# Mutating a minibinder against the IS66 accessory protein TnpB

A tryptophan on a β-strand marks the binding site on the target, the bacterial IS66 family insertion sequence element accessory protein TnpB. The starting minibinder, 91 residues long, pairs its own strand with that one and lays helices alongside. All structures and outcomes here are computed predictions, so real binding may differ.

Target sequence: MRATSSFSEIYLYRPHVDMRKSINGLSQIVAEELKQNPCEGGLFVFISRDRATLKTLSWDNSGFALWRKRLEKEKFHWLKSTLEDSLAISYEQLDLLLSGLDIEKVKPHEKLSFQVFS

Starting binder: GNEIEFEFQLPPRARRELIAAFRRAYEEALRRGYSNEEAFERIKRALSRVLARHGSLAAFYGRLSPELERAYYVSLGRQLKRGLLELLRAQ

A model of the two together, with the target as the first chain:
């Protein structure tokens, strides 16, 4: 029996994705592009070309869940690195990203100086 | 603007268990005359017990924000209600 654990792995999928894709299309990216099993846990984060829309795909033993967040006037700060199609990040980095921060520029000490006051 | 909505794809066994739990809690809430918020909390608890058997991301989303956790359960409940109505119509 597989133990239920908090999801230890969060992945950003660096390439832009057509946001008309839903669970089937995004899980296919995980399987075919990342060569990972979308049903073994993990949370995968996808970004639109204009960086205004972000989607997350997750699995637990009860099934897939997908949600999206769209910014009306701002854009998500996204990855500028070019070699890997995925980047593993922490829960804290995901929280920063969803709060509108650039996770490539914010160090743990620097984030305490600026964003936590918000 | 910033509406949060979840889309779910549930395996048949999990879907069936969730629909059953939803039905029981929903019918109890109607019989008791609960408000929308009281009904939501009761239904959320019933669904969370089923989800806990399989590991649930609802708690993870709740750590990010209470709005995400609420959206998770509201969206799930809407999908389960539609499924329940379809099953009742087929009988």
């Amino acid at each position: 029996m597989r133990a239920t654990s908090s999801f230890s792995e969060i992945y950003l999928y660096r390439p832009h994705v057509d946001m008309r894709k839903s669970i089937n299309g995004l899980s296919q990216i995980v399987a075919e592009e990342l060569k990972q099993n979308p049903c073994e846990g993990g949370l995968f984060v996808f970004i639109s070309r204009d960086r205004a829309t972000l989607k997350t795909l997750s699995w637990d033993n009860s099934g897939f869940a997908l949600w999206r967040k769209r910014l009306e006037k701002e854009k998500f700060h996204w990855l500028k690195s070019t070699l890997e199609d995925s980047l593993a990040i922490s829960y804290e980095q995901l929280d920063l990203l969803l709060s509108g921060l650039d996770i490539e520029k914010v160090k743990p000490h620097e984030k305490l100086s600026f964003q936590v006051f918000s | 603007g910033n509406e949060i909505e979840f889309e779910f794809q549930l395996p048949p066994r999990a879907r069936r268990e969730l629909i059953a739990a939803f039905r029981r809690a929903y019918e109890e809430a109607l019989r008791r005359g609960y408000s929308n918020e009281e009904a939501f909390e009761r239904i959320k608890r019933a669904l969370s017990r089923v989800l806990a058997r399989h590991g649930s991301l609802a708690a993870f989303y709740g750590r990010l924000s209470p709005e995400l956790e609420r959206a998770y359960y509201v969206s799930l409940g809407r999908q389960l209600k539609r499924g329940l109505l379809e099953l009742l119509r087929a009988q």

Each variant mutates the incumbent, the best binder so far, and is compared with it.

## A14V/F60I

In the first helix, A14 touches target S62; in the third, F60 rests against target I10, L43, Y91 and L94. The variant should bind more avidly than the starting design and becomes the incumbent. V14 keeps its neighbor, while I60 meets target S5, S6 and F7 instead. The smaller side chain may suit that loop, though either mutation could be responsible.

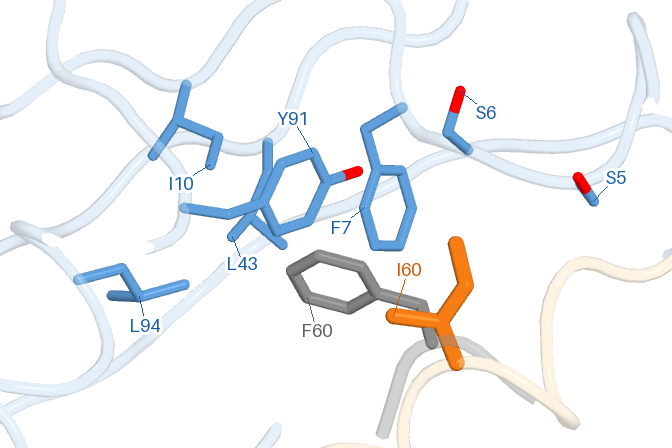
F60I with target S5, S6, F7 and Y91; the old side chain is gray, the new orange and the target's residues blue. Each close-up shows one of several predicted models, with close polar atoms joined by dashes; the text follows the consensus of the predictions, so the two can differ.

## N2D/L30R/R63E/L64M

N2 grazes target R70 to E72, R63 hydrogen-bonds to the backbone of target S5, and neither leucine holds a contact. These mutations push predicted binding upward and are kept. D2 lies against target K69 and L71, M64 reaches target Y91, and I4 gains target K69. An acid beside that lysine plausibly contributes.

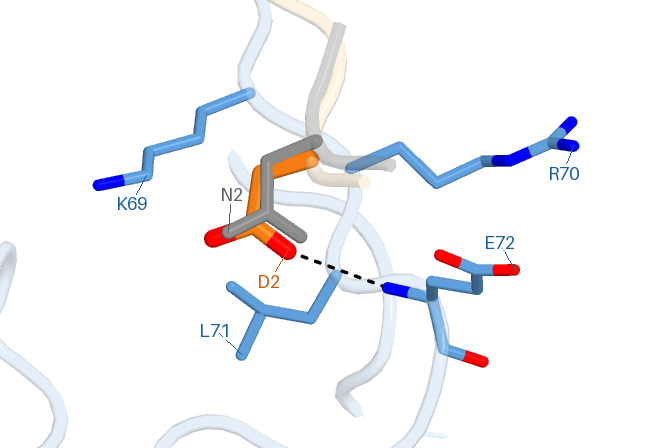
N2D with target K69 to E72.

## E7D/L10D

E7 hydrogen-bonds to target S22, touches I23 and pairs backbones with L66; binder L10 skims target S62. With both aspartates installed, the model expects a far inferior binder. No reliable pose emerges, perhaps because aspartate favors strands poorly.

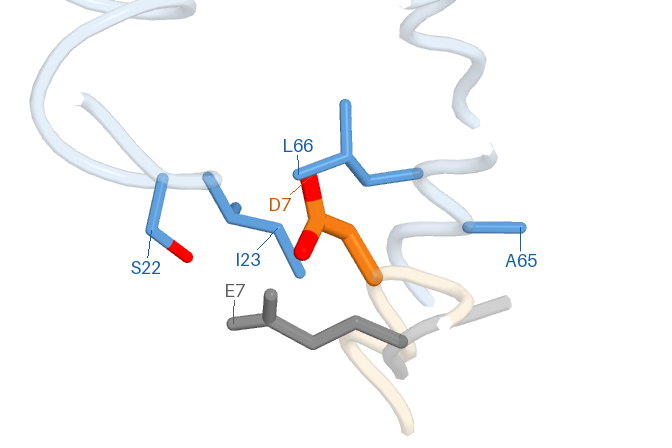
E7D with target S22, I23 and L66.

## E3P/E5N/F6S/E63T

E3 and E5 form salt bridges with target R68, F6 leans on target W67, and E63 brushes target T4 and Y91. This variant should bind far less avidly than the incumbent. It cannot be placed with confidence. Losing charges and a ring probably hurts, and proline lacks the amide hydrogen used in strand pairing.

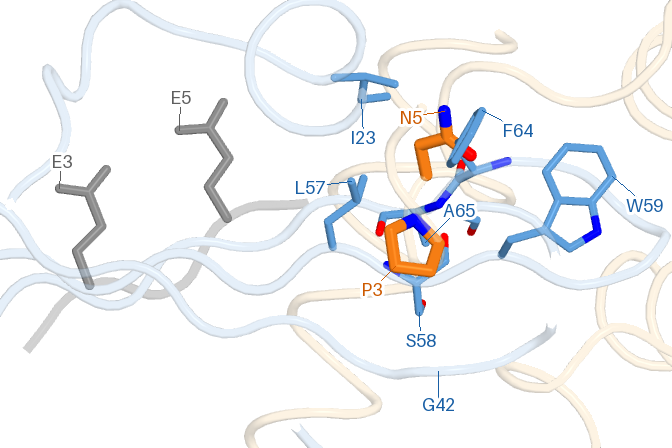
E3P/E5N with target W59, F64 and A65.

## S56V/L57A

S56 grazes target D60 and S62, while L57 touches target F7 and D60, bonding to the latter through its backbone. The pair drives predicted binding sharply downward. The pose is uncertain; alanine may be too short to replace leucine's packing.

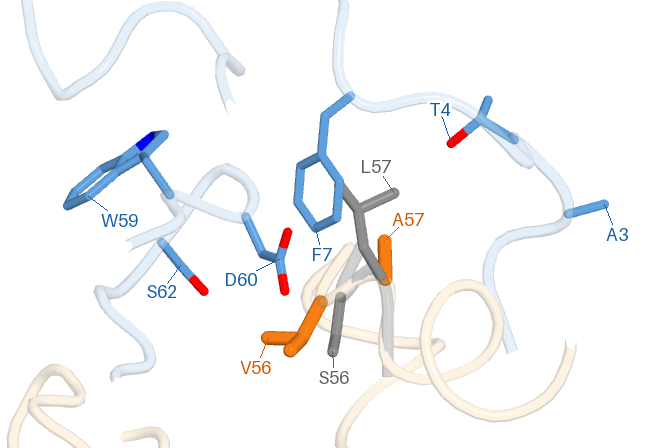
S56V/L57A with target F7, D60 and S62.

## G1K/E5W/F6Y/Y61I

G1 bonds to target E72 and E5 to target R68. F6 and Y61 touch target W67, with Y61 also reaching target F7 and S58. The model expects a much inferior binder and finds no dependable pose. Losing a salt bridge while disturbing the aromatic cluster may explain this.

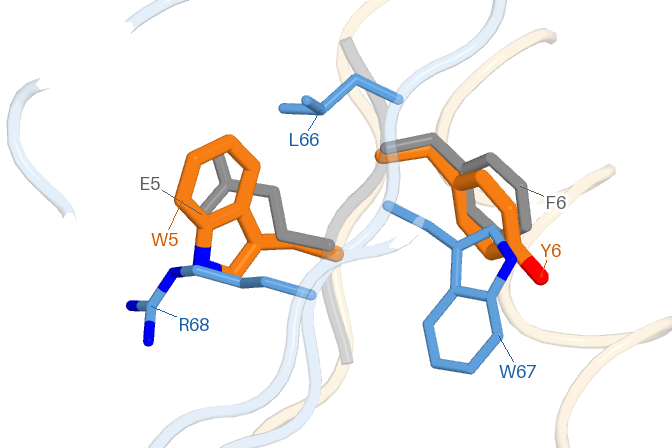
E5W/F6Y with target L66, W67 and R68.

## G1R/E3R/F6I/E7H

G1, E3, F6 and E7 engage target E72, R68, W67 and S22, respectively. The variant should bind much less avidly than the incumbent. Its placement is unresolved, but trading acids for positive charge probably suits the basic target strand poorly.

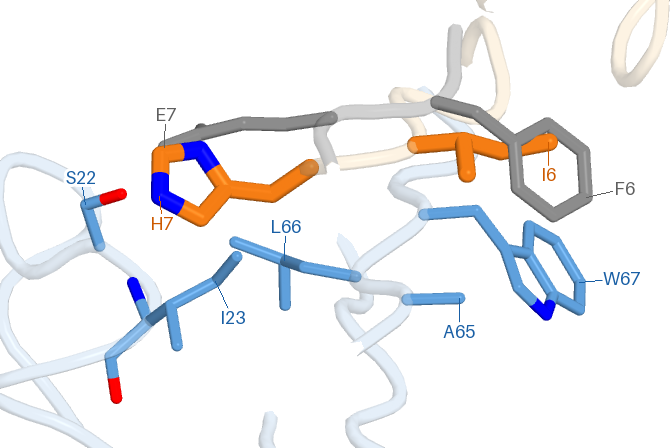
F6I/E7H with target S22, I23 and W67.

## E3R/F6E

E3 forms a salt bridge with target R68 and pairs backbones with target R70; F6 contacts target W67. Computed binding falls steeply. The pose changes: E6 pairs with target R68, and R3 sits near target K69. Repulsion at that lysine and the missing ring are plausible costs.

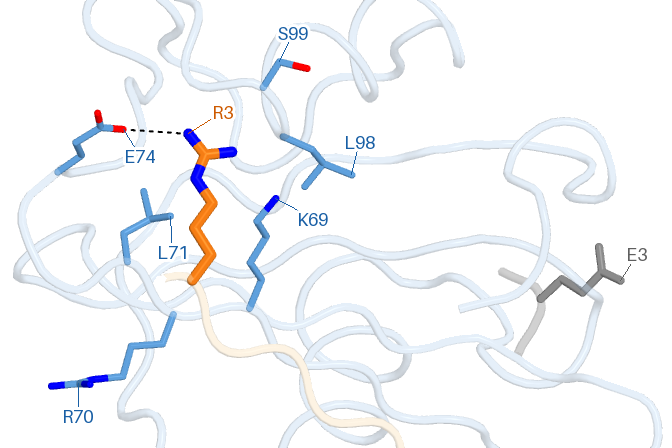
E3R with target K69, R70 and L71.

## F8N/L57V/Y61S/E63Y

F8 covers target A65, L57 and Y61 share target F7, and E63 only brushes the target. With these mutations installed, the binder is predicted to be far inferior. No pose is convincing, possibly because so much nonpolar packing is removed.

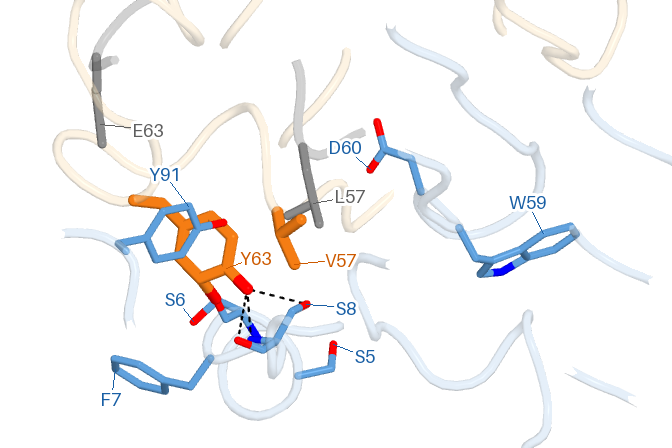
L57V/E63Y with target F7, D60 and Y91.

## F6A/E7Y

F6 rests on target W67, and E7 meets target S22, I23 and L66. This variant should bind far less avidly than the incumbent. Its position is uncertain. Adjacent strand residues face opposite ways, so the new tyrosine is unlikely to replace the lost ring.

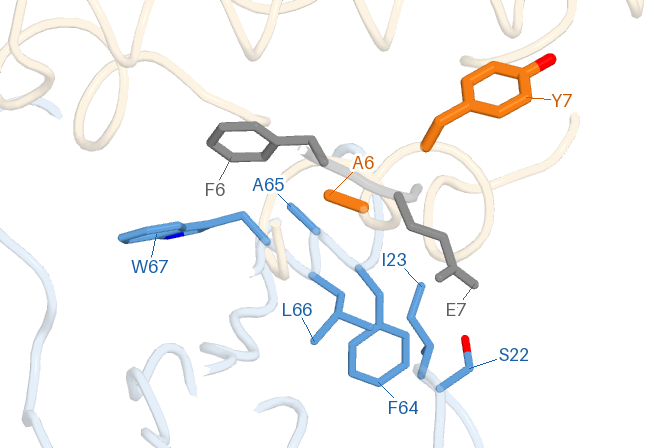
F6A/E7Y with target S22, L66 and W67.

## Q9E/E63A

Q9 hydrogen-bonds to target N24 and touches target I23 and F64; E63 grazes target T4 and Y91. The mutations push predicted binding far downward. E9 keeps its packing and backbone pairing but loses the bond to target N24, and A63 holds no contact. Glutamine's neutral amide may matter, though its effect is not isolated.

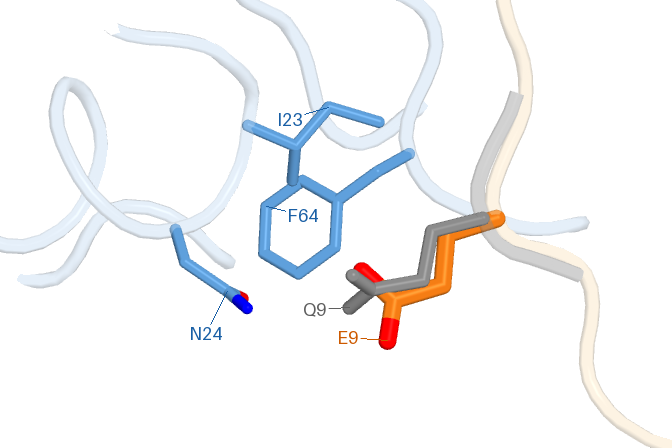
Q9E with target I23, N24 and F64.

## D2H/F6R

D2 lies against target K69 and L71, and F6 against target W67. The expected result is a far inferior binder, without a trustworthy pose. Removing an acid and adding arginine may again be unfavorable beside a basic strand.

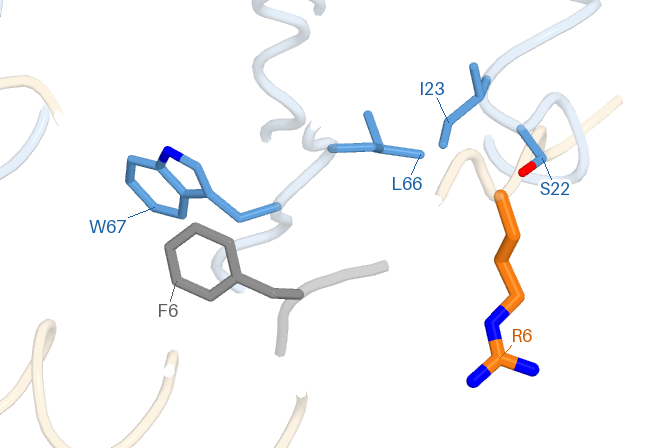
F6R with target L66 and W67.

## F8I/E63Q

F8 sits over target A65, while E63 lightly touches target T4 and Y91. The variant should bind much less avidly than the incumbent. I8 and Q63 merely graze target F64 and M1, respectively, and Q9 loses its bond to target N24. Alanine's small side chain may leave space that a ring fills better.

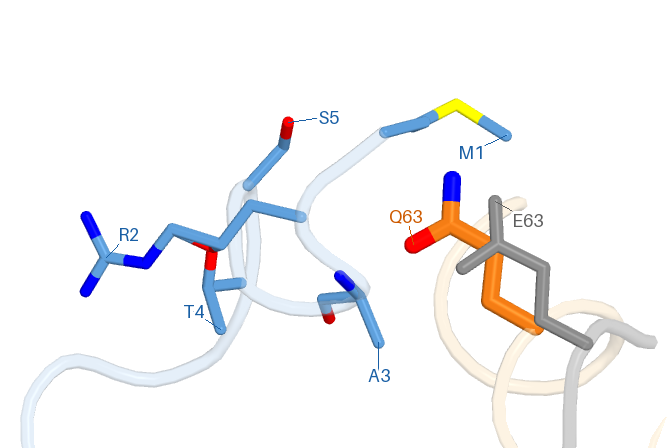
E63Q with target M1 to S5.

## G1N/F6I

G1 bonds through its backbone to target E72, and F6 touches target W67. Modelled binding drops sharply. I6 still reaches the tryptophan, but N1 loses the terminal bond, and E7 and Y61 lose theirs to target S22 and S58. Nonpolar contact alone may be insufficient at position 6, although G1N could share the cost.

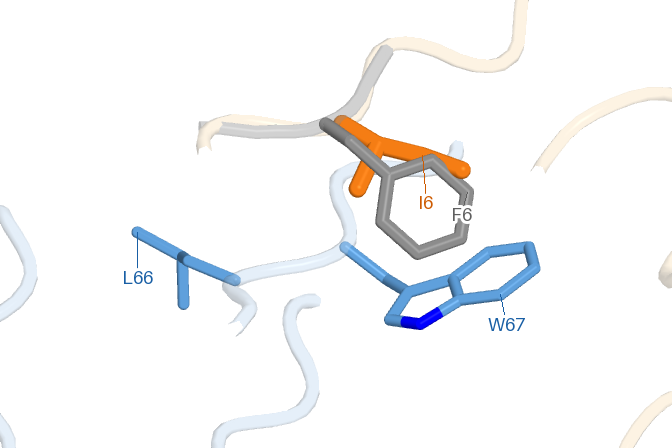
F6I with target L66 and W67.

## G1R/D2W

G1 bonds to target E72, beside D2's contacts with target K69 and L71. With this pair installed, the model predicts an inferior binder. W2 keeps the same neighbors, while R1 touches target E72 without the backbone bond. Losing that bond or the acid may account for the decline.

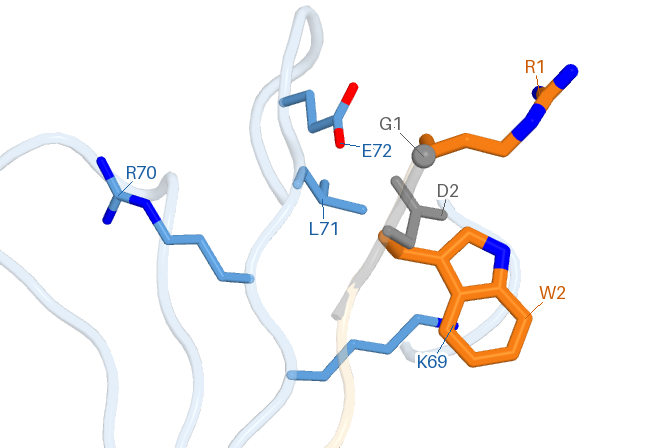
G1R/D2W with target K69 to E72.

## P11L/R13E

P11, just beyond the binder's strand, touches target S62 and G63; R13 has no lasting contact. This variant should bind more avidly and replaces the incumbent. L11 reaches target W59 and pairs backbones with target S62, while E13 stays off the interface. Leucine offers an amide hydrogen that proline lacks, which probably extends the pairing, though R13E may also contribute.

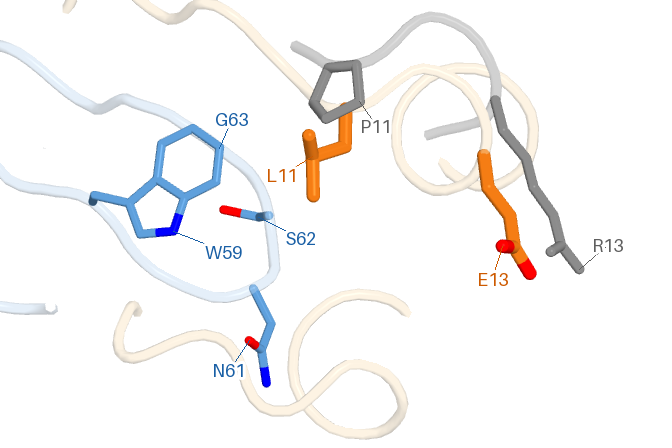
P11L/R13E with target W59, S62 and G63.

## D2E/A58K/Y61K/E63L

D2 contacts target K69, L71 and E72, and Y61 touches target F7 and W67; A58 and E63 are peripheral. The mutations push predicted binding downward. E2 gains a salt bridge with target K69 and L63 meets target L94, but neither new lysine holds a contact, and L57 loses packing against target F7 and D60. Those losses apparently outweigh the gains.

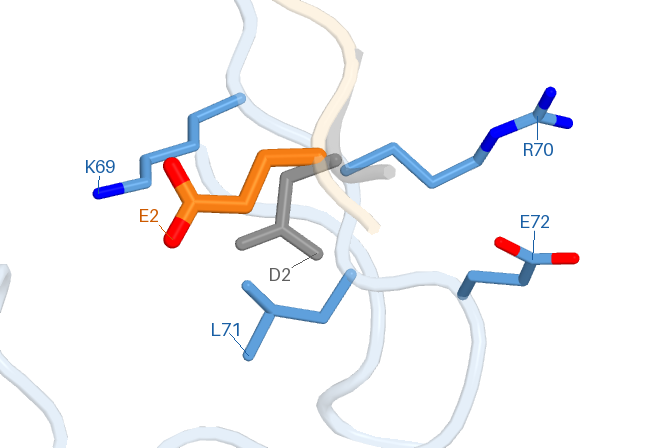
D2E with target K69 to E72.

## E5R/L10I/L57Q/L68V

E5 forms a salt bridge with target R68, and L10 skims target S62. L57 contacts target S5 to F7 and D60, and L68 touches target W67. The model expects an inferior binder. I10 and V68 keep their contacts, but R5 brings like charge near target R68, and Q57 loses target S5 and S6. Either change could be costly.

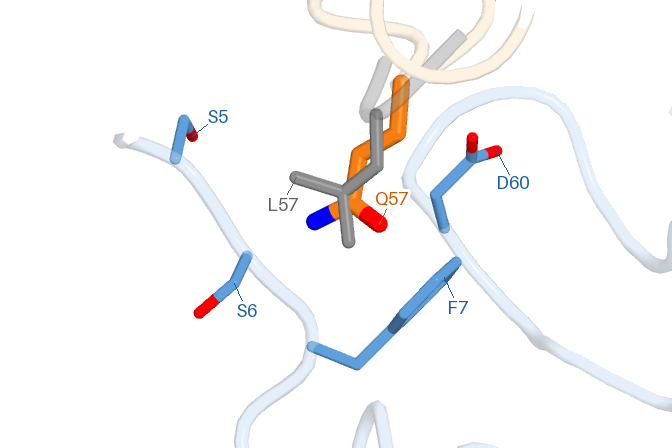
L57Q with target S5, S6, F7 and D60.

## I4R/L51E

I4 nestles against target W67 and K69, while L51, in the second helix, grazes target S62. The variant should bind less avidly than the incumbent. R4 makes only glancing contacts, E51 holds none, and E3 loses its backbone pairing with target R70. Arginine may loosen this end of the strand.

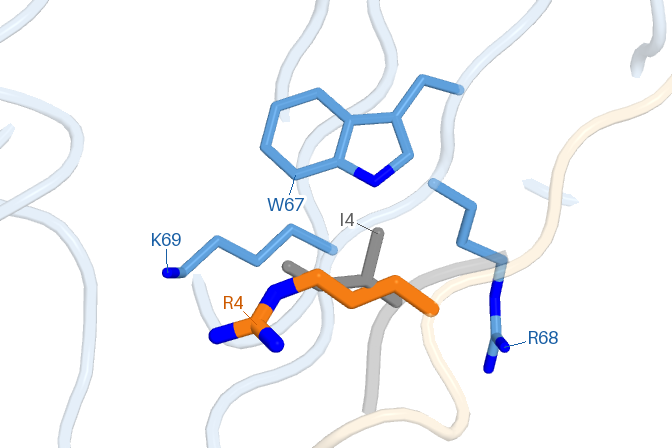
I4R with target W67, R68 and K69.

## N2D/P11L/R13E/A14V/L30R/F60I/R63E/L64M

The best design carries these mutations and is predicted to bind far better than the start, with a confidently modelled interface.

Final binder: GDEIEFEFQLLPEVRRELIAAFRRAYEEARRRGYSNEEAFERIKRALSRVLARHGSLAAIYGEMSPELERAYYVSLGRQLKRGLLELLRAQ

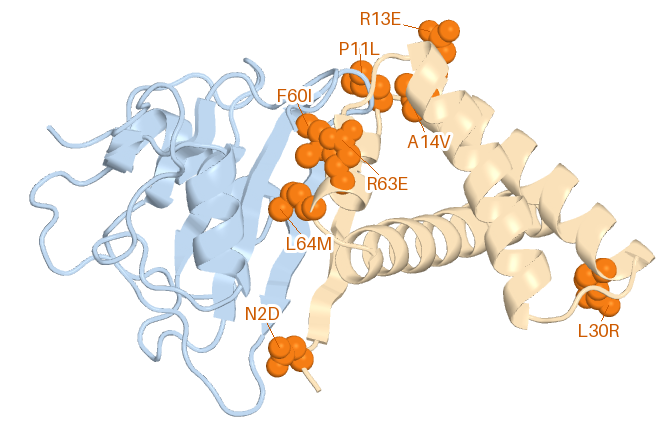
The final complex, with the target pale blue, the binder pale orange and mutated side chains as orange spheres.

## What the target wants

The predictions favor a binder strand that pairs with target F64 to R70 and continues to target S62 through a residue such as L11. Acids at binder positions 2, 3 and 5 complement target R68 and K69, while E7 and Q9 hydrogen-bond to target S22 and N24.

They also favor nonpolar and aromatic side chains around target W67, supplied by binder I4, F6, Y61 and L68. Binder F8 covers target A65, and the aliphatic L57 and I60 fit against target S5 to F7.

The changes to avoid are added positive charge at binder positions 3 to 6, residues that disrupt the strand, and smaller or more polar replacements at 57 and 61. Every variant that replaces F6 or E63 scores below the incumbent, although E63's faint contacts do not explain why it should matter. Because the mutations always come in groups, each single-position preference remains an inference.